The feature that sets this surface apart is a phenylalanine exposed on a strand, with a methionine close by and polar or charged residues around them. A binder here has to cover greasy side chains without ignoring their polar neighbors. The target is a CheW-like domain-containing protein from Sporosarcina, and domains of this family are best known as adaptors in bacterial chemotaxis signalling.

Target sequence: MNLSEKEVAGQNIFEFVEFRVGANHFGIRISQVREIIEPLPVTVIPHAPNFVKGIIQLRGDVLPLIDLKSIVGQAELENEMDNKYIVVEFGQMTAALEVSDVMQIDRINELDIESANDLYVADELPVSGVIKRSNEMILLVDFEEMIQGRFYE

The binder is a 90-residue helical miniprotein.

Starting binder sequence: PEFETFDDLIEAFRRLLREAGLEDEEARRLIEAFRRYRDSPAVRGAVALVIAVMEVIARQDLSREEKRRRFRAALSWLRFFLRRFEEEHQ

The phenylalanine is the target's F90, and the methionine is its M93. In the starting model, two binder helices cover the site. Helix 3 lays A42 and A46 on the target's F151, L49 on V52 and P64, and V53, V56 and I57 on or around V62. Helix 4 brings W77 to P64, M93, T94 and A95, F80 to F90 and M93, and F81 to F51, I147 and F151. Farther along helix 4, R84, F85 and E88 meet the target's end at Y152. Nothing here has been tested at the bench: the structures and the outcomes are all computed. Each round edits the parent sequence, meaning the best design so far, and is judged against it.

Round 1 makes F80D and E88D, both on helix 4. The calculation strongly disfavors the pair, and the parent sequence stays. The parent's F80 lies on the target's F90, M93, E144 and Q148, while E88 rests against Y152. With both edits, the model no longer gives a dependable placement. A likely reason is that D80 puts a negative charge where an aromatic ring met greasy residues, with the target's acidic E144 also close.

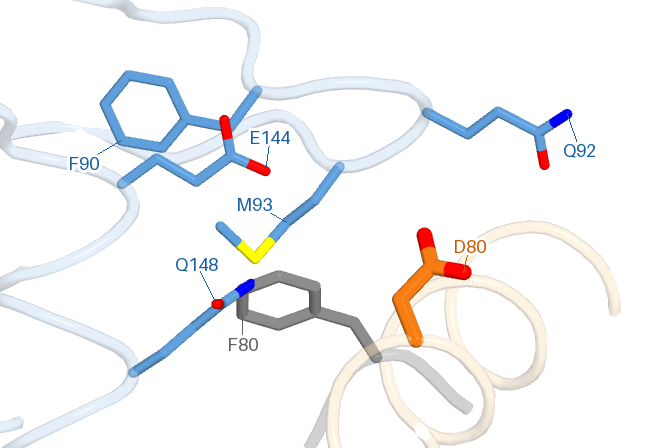
F80D on the binder, with the target's F90, Q92, M93, E144 and Q148; the old side chain is gray, the new one orange and the target's residues blue. These views use one predicted model apiece and draw its polar contacts as dashes; a bond that most other predictions lack is treated as absent in the text.

Round 2 makes Q60M, in the loop between the two helices, and F85L, on helix 4. The modelled interface is essentially unchanged, so the parent sequence is kept. Binder Q60 hydrogen-bonds to the target's Q57; M60 gives that up and leans on the target's G60 instead. L85 still covers Y152 but loses the hydrogen bond that F85's backbone made to it. Perhaps the new greasy contact offsets the lost polar ones.

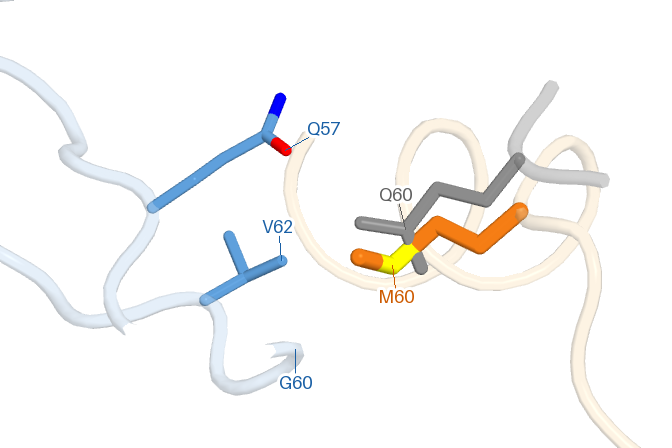
Q60M on the binder, with the target's Q57, G60 and V62.

Round 3 makes F80Y and E88S on helix 4. The modelled interface deteriorates, and the edits are dropped. F80 covers F90, M93, E144 and Q148 in the parent, and E88 touches Y152; the variant's contacts can't be read with confidence. Y80 keeps the ring but adds a polar hydroxyl, which may suit the greasy part of this patch poorly. S88 is also much shorter than E88, and the two effects can't be separated.

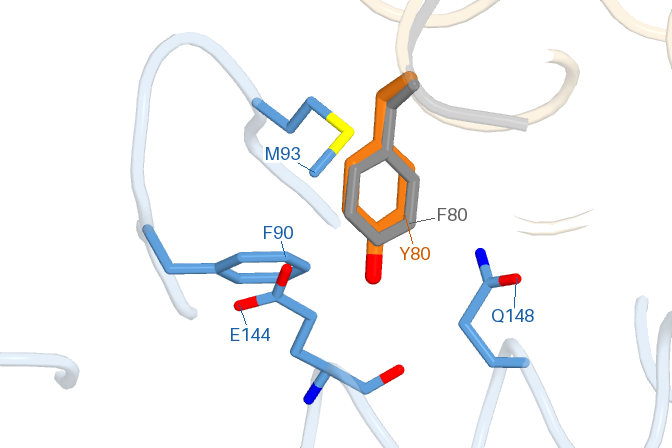
F80Y on the binder, laid onto the earlier design's pose, with the target's F90, M93, E144 and Q148.

Round 4 makes V56T on helix 3 and W77N on helix 4. This pair is strongly disfavored by the calculation, so neither is carried forward. V56 sits on the target's I55, Q57 and V62. W77 covers P64, M93, T94 and A95, and its side chain hydrogen-bonds to the backbone of T94. The model loses a reliable pose. Both edits add polarity to greasy contacts, and N77 is also far smaller than tryptophan, which probably leaves much of that surface uncovered.

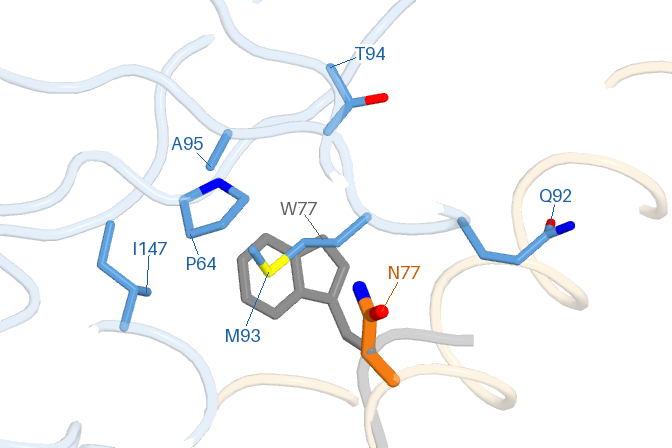
W77N on the binder, with the target's P64, Q92, M93, T94, A95 and I147.

Round 5 makes V56N on helix 3 and R84Y on helix 4. The modelled interface deteriorates badly, and the parent sequence stands. V56 again starts on I55, Q57 and V62, while R84 lies along Q148 and its backbone hydrogen-bonds to Y152. No trustworthy arrangement replaces these. A polar amide facing I55 and V62 is a plausible cost, and R84Y also removes a positive charge.

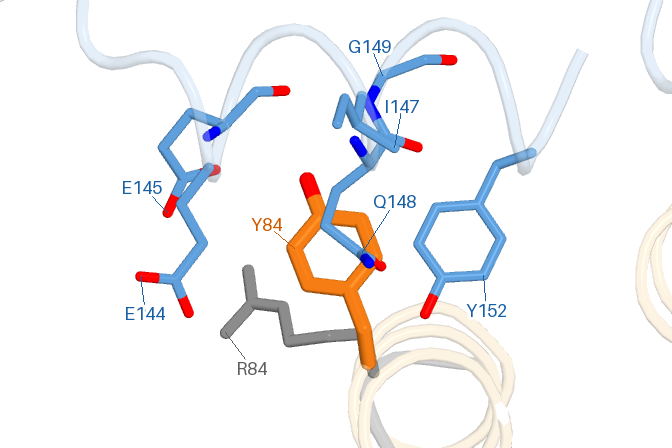
R84Y on the binder, laid onto the earlier design's pose, with the target's E144, E145, I147, Q148, G149 and Y152.

Round 6 makes A42V on helix 3 and F80L on helix 4. The calculation disfavors them by a wide margin, and both are discarded. In the parent, A42 touches F151 and F80 covers F90, M93, E144 and Q148; afterwards the placement is uncertain. Both new residues are greasy, so polarity isn't the problem. Size may be: valine is bulkier than alanine, and leucine lacks the phenylalanine ring.

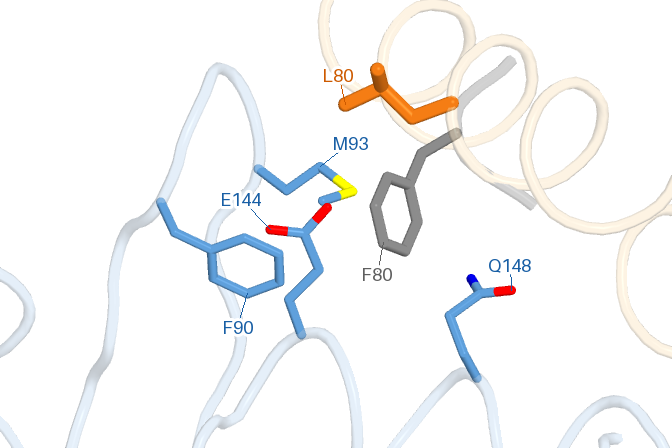
F80L on the binder, laid onto the earlier design's pose, with the target's F90, M93, E144 and Q148.

Round 7 makes F81L and F85A, both on helix 4. The modelled interface gets worse, and the parent sequence remains. F81 reaches F51, I147 and F151, and F85 covers Y152 while its backbone hydrogen-bonds there. Neither set of contacts can be confirmed in the variant. Two aromatic rings are lost at once, so reduced greasy coverage is the simplest inference.

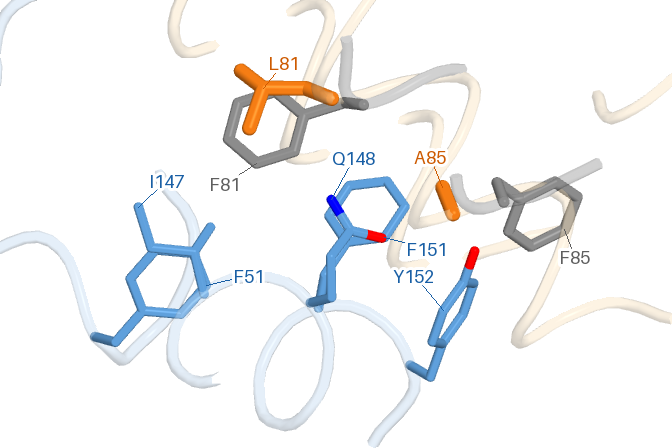
F81L and F85A on the binder, laid onto the earlier design's pose, with the target's F51, I147, Q148, F151 and Y152.

Round 8 makes V56F on helix 3 and E88M on helix 4. The result is strongly disfavored, and nothing is kept. V56 fits against I55, Q57 and V62, and E88 against Y152, but the variant has no pose worth reading closely. F56 is greasy like valine but much larger, so the space beside V62 may be too tight for it. E88M could contribute as well.

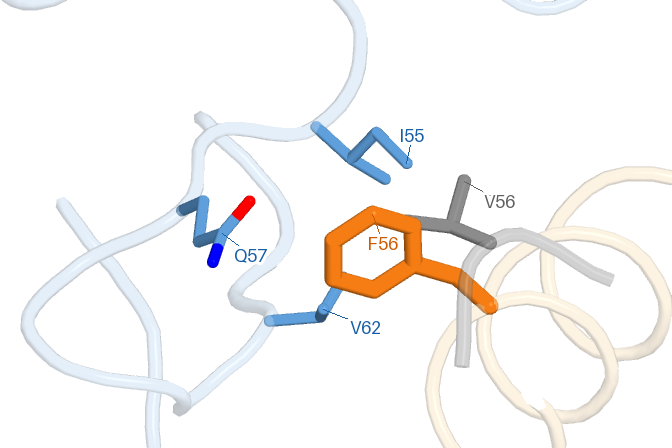
V56F on the binder, with the target's I55, Q57 and V62.

Round 9 makes F81A and R84F on helix 4. The modelled interface deteriorates sharply, and the parent sequence is retained. F81's contacts with F51, I147 and F151 and R84's with Q148 and Y152 are no longer predicted reliably. A81 is too small to replace a phenylalanine's coverage, while F84 swaps a charged side chain for a greasy one; either could be responsible.

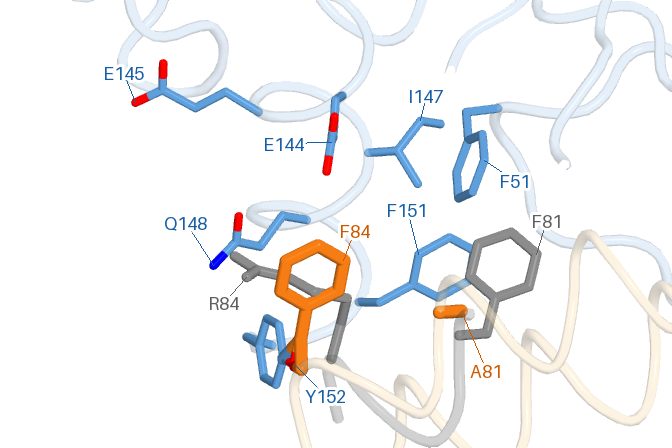
R84F and F81A on the binder, with the target's F51, E144, E145, I147, Q148, F151 and Y152.

Round 10 makes R84N and E88T on helix 4. The calculation strongly disfavors this pair too, and the parent sequence is unchanged. R84 lies on Q148 with its backbone bonded to Y152, and E88 also meets Y152; the model can't place the edited version with confidence. Both replacements are shorter and uncharged, so lost reach is a reasonable guess.

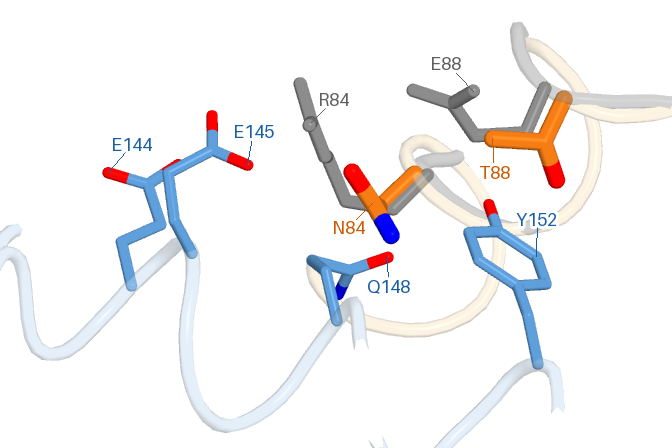
R84N and E88T on the binder, laid onto the earlier design's pose, with the target's E144, E145, Q148 and Y152.

Round 11 makes A46P and V53M, both on helix 3. The modelled interface improves by a large margin, and both edits enter the parent sequence. Binder A46 touched F151, whereas P46 meets the target's P49. V53 reached only V62, but M53 covers V62 and P64. L49 also gains P49, and W77 gains F90. Methionine's longer greasy side chain fits the wider coverage, though the pair's gain can't be divided between the edits.

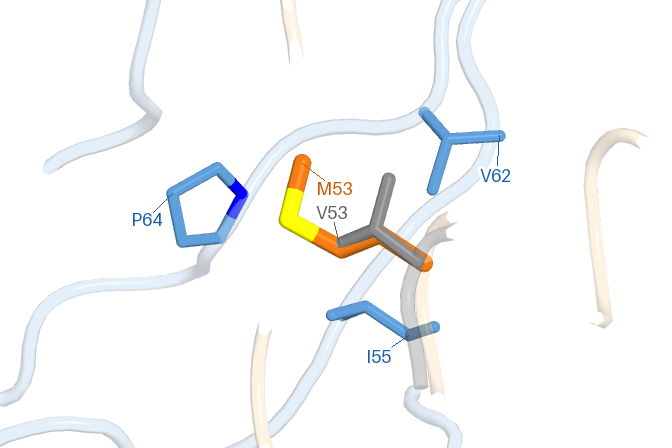
V53M on the binder, with the target's I55, V62 and P64.

Round 12 makes R72G and A73N on helix 4. The pair is favored by the calculation, a plain gain, and both edits are carried forward. Neither R72 nor A73 had a steady contact, and G72 still has none. N73's side chain hydrogen-bonds to the backbone of V62 and T94 and also touches T94. The pose shifts: S76 now bonds to the backbone of Q92 instead of its side chain, F80 trades E144 for M146, and R84 leaves Q148. N73's polar side chain probably helps by meeting exposed backbone.

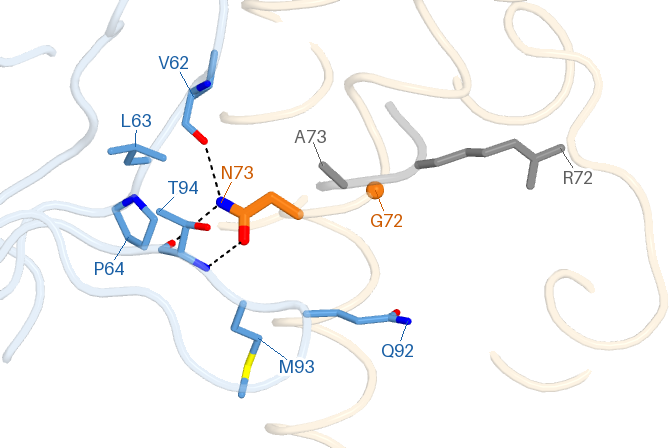
A73N and R72G on the binder, with the target's V62, L63, P64, Q92, M93 and T94.

Round 13 makes F80L and F81L on helix 4. The modelled interface deteriorates, and the parent sequence holds. F80 sits on M93 and M146, while L80 keeps M93 and swaps M146 for Q148. F81 sits on F51, while L81 moves to F151. R84 regains Y152, but S76 loses its bond to the Q92 backbone. Losing both rings may cost more than the new contacts return.

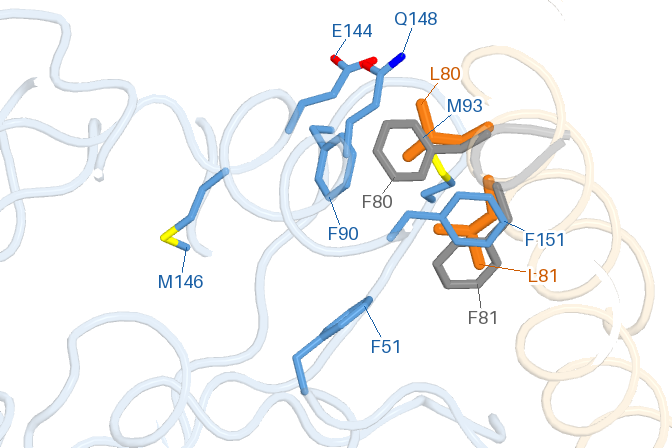
F80L and F81L on the binder, with the target's F51, F90, M93, E144, M146, Q148 and F151.

Round 14 makes S76F and E87I on helix 4. The calculation strongly disfavors them, and they go no further. S76 touches Q92 and hydrogen-bonds to its backbone; F76 turns to M93 and I147. E87 lies against R150, an opposite charge, while I87 moves to F151. Elsewhere N73 loses its bond to the V62 backbone and V56 loses I55. The new greasy contacts apparently don't repay the lost polar ones.

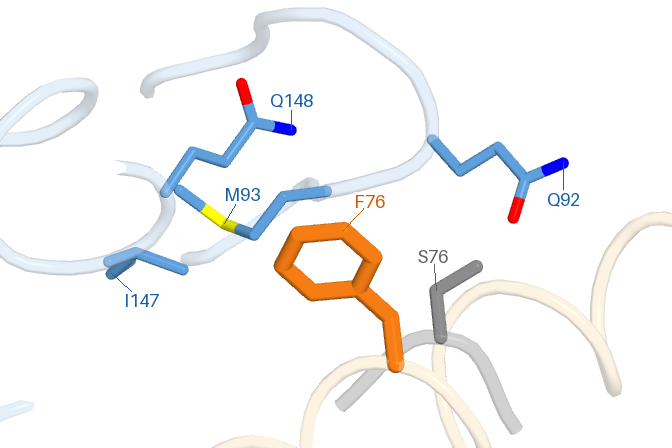
S76F on the binder, with the target's Q92, M93, I147 and Q148.

Round 15 makes N73A and S76A on helix 4. The modelled interface is worse, and the parent sequence stays. N73 bonds to the backbone of V62 and T94, while A73 has only a faint contact with Q92. A76 still touches Q92 but can't make S76's side-chain bond. The pose shifts, and R79 picks up a hydrogen bond to Q92. Alanine has no polar side-chain group, which fits the loss.

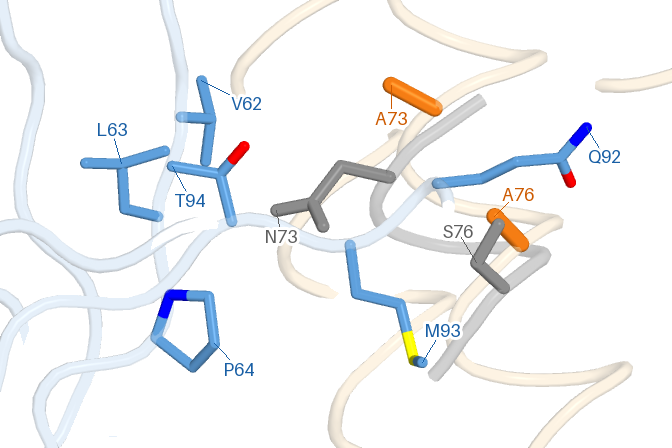
N73A and S76A on the binder, with the target's V62, L63, P64, Q92, M93 and T94.

Round 16 makes R70N and N73S on helix 4. This is disfavored by the calculation, and both edits are dropped. R70 bonds to the backbone of the target's G60, touches it and forms a salt bridge with D61; N70 keeps only the backbone bond. S73 bonds to the backbone of Q92 instead of V62 and T94. Asparagine has no charge to pair with D61, a likely part of the cost.

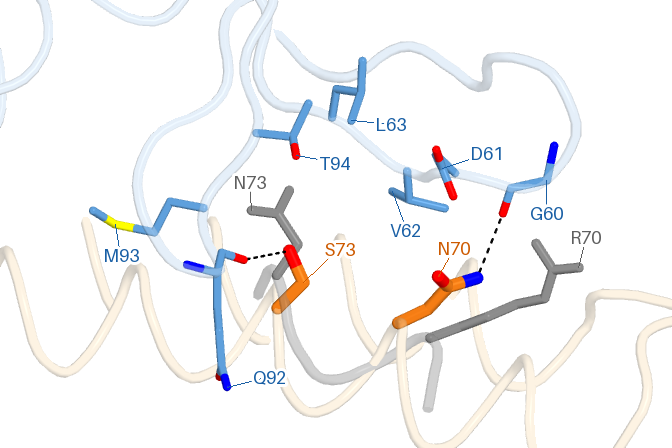
N73S and R70N on the binder, with the target's G60, D61, V62, L63, Q92, M93 and T94.

Round 17 makes L49P on helix 3 and W77Y on helix 4. The modelled interface deteriorates severely, and the parent sequence is kept. L49 covers the target's P49 and V52; W77 covers P64, F90, M93 and A95 and bonds to the backbone of T94. The variant yields no reliable pose. Both replacements are smaller, so lost coverage is plausible, but the pair leaves the blame shared.

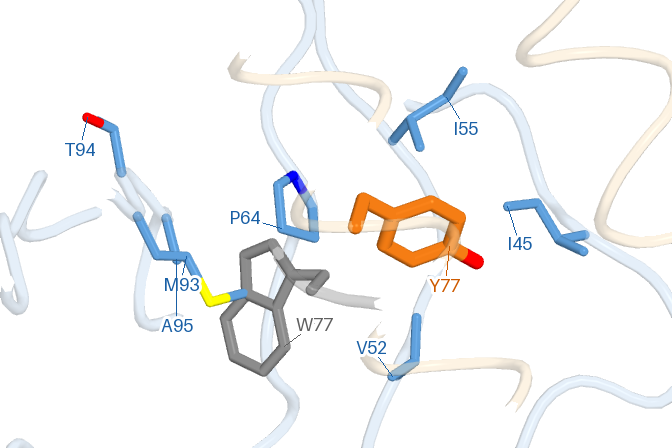
W77Y on the binder, with the target's I45, V52, I55, P64, M93, T94 and A95.

The overall best is therefore the design from round 12, carrying A46P, V53M, R72G and A73N. The calculation favors it over the start by a large margin.

Final binder sequence: PEFETFDDLIEAFRRLLREAGLEDEEARRLIEAFRRYRDSPAVRGPVALVIAMMEVIARQDLSREEKRRRFGNALSWLRFFLRRFEEEHQ

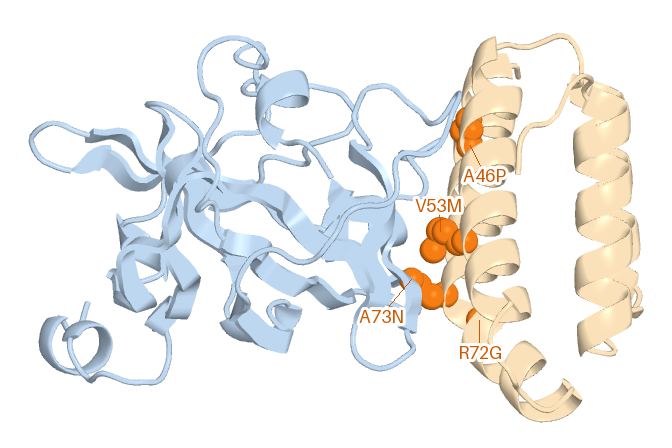
The whole final complex, with the target pale blue, the binder pale orange and the side chains that differ from the start shown as orange spheres.

What the predictions favor for this target is a greasy core with polar contacts at chosen points. On helix 3, position 53 does well with a long, flexible greasy residue over V62 and P64, and position 56 seems to want valine: smaller polar residues and a large ring all appear in disfavored pairs. Leucine at 49 is worth keeping. Proline at 46 belongs to a favored pair, but that is no license for proline elsewhere in the helix.

On helix 4, keep tryptophan at 77 and phenylalanine at 80 and 81; every replacement tried there sits in a disfavored pair. Polar side chains suit 73 and 76, where asparagine and serine meet the backbone of V62, T94 and Q92. Arginine at 70 suits D61. Arginine at 84 is also safer left alone, though its contacts in the final model don't show why. Positions 60 and 85 look more forgiving, since Q60M with F85L changes little.

Avoid placing acid or extra polarity against F90 and M93, shrinking the large aromatics, or trading the backbone-bonding polar residues for greasy ones. E88 deserves caution: it ends up near the target's D123, a like charge, yet every replacement tried there came in a disfavored pair. Since every round changes two positions, these lessons are strongest where several different partners point the same way, and all of them remain predictions.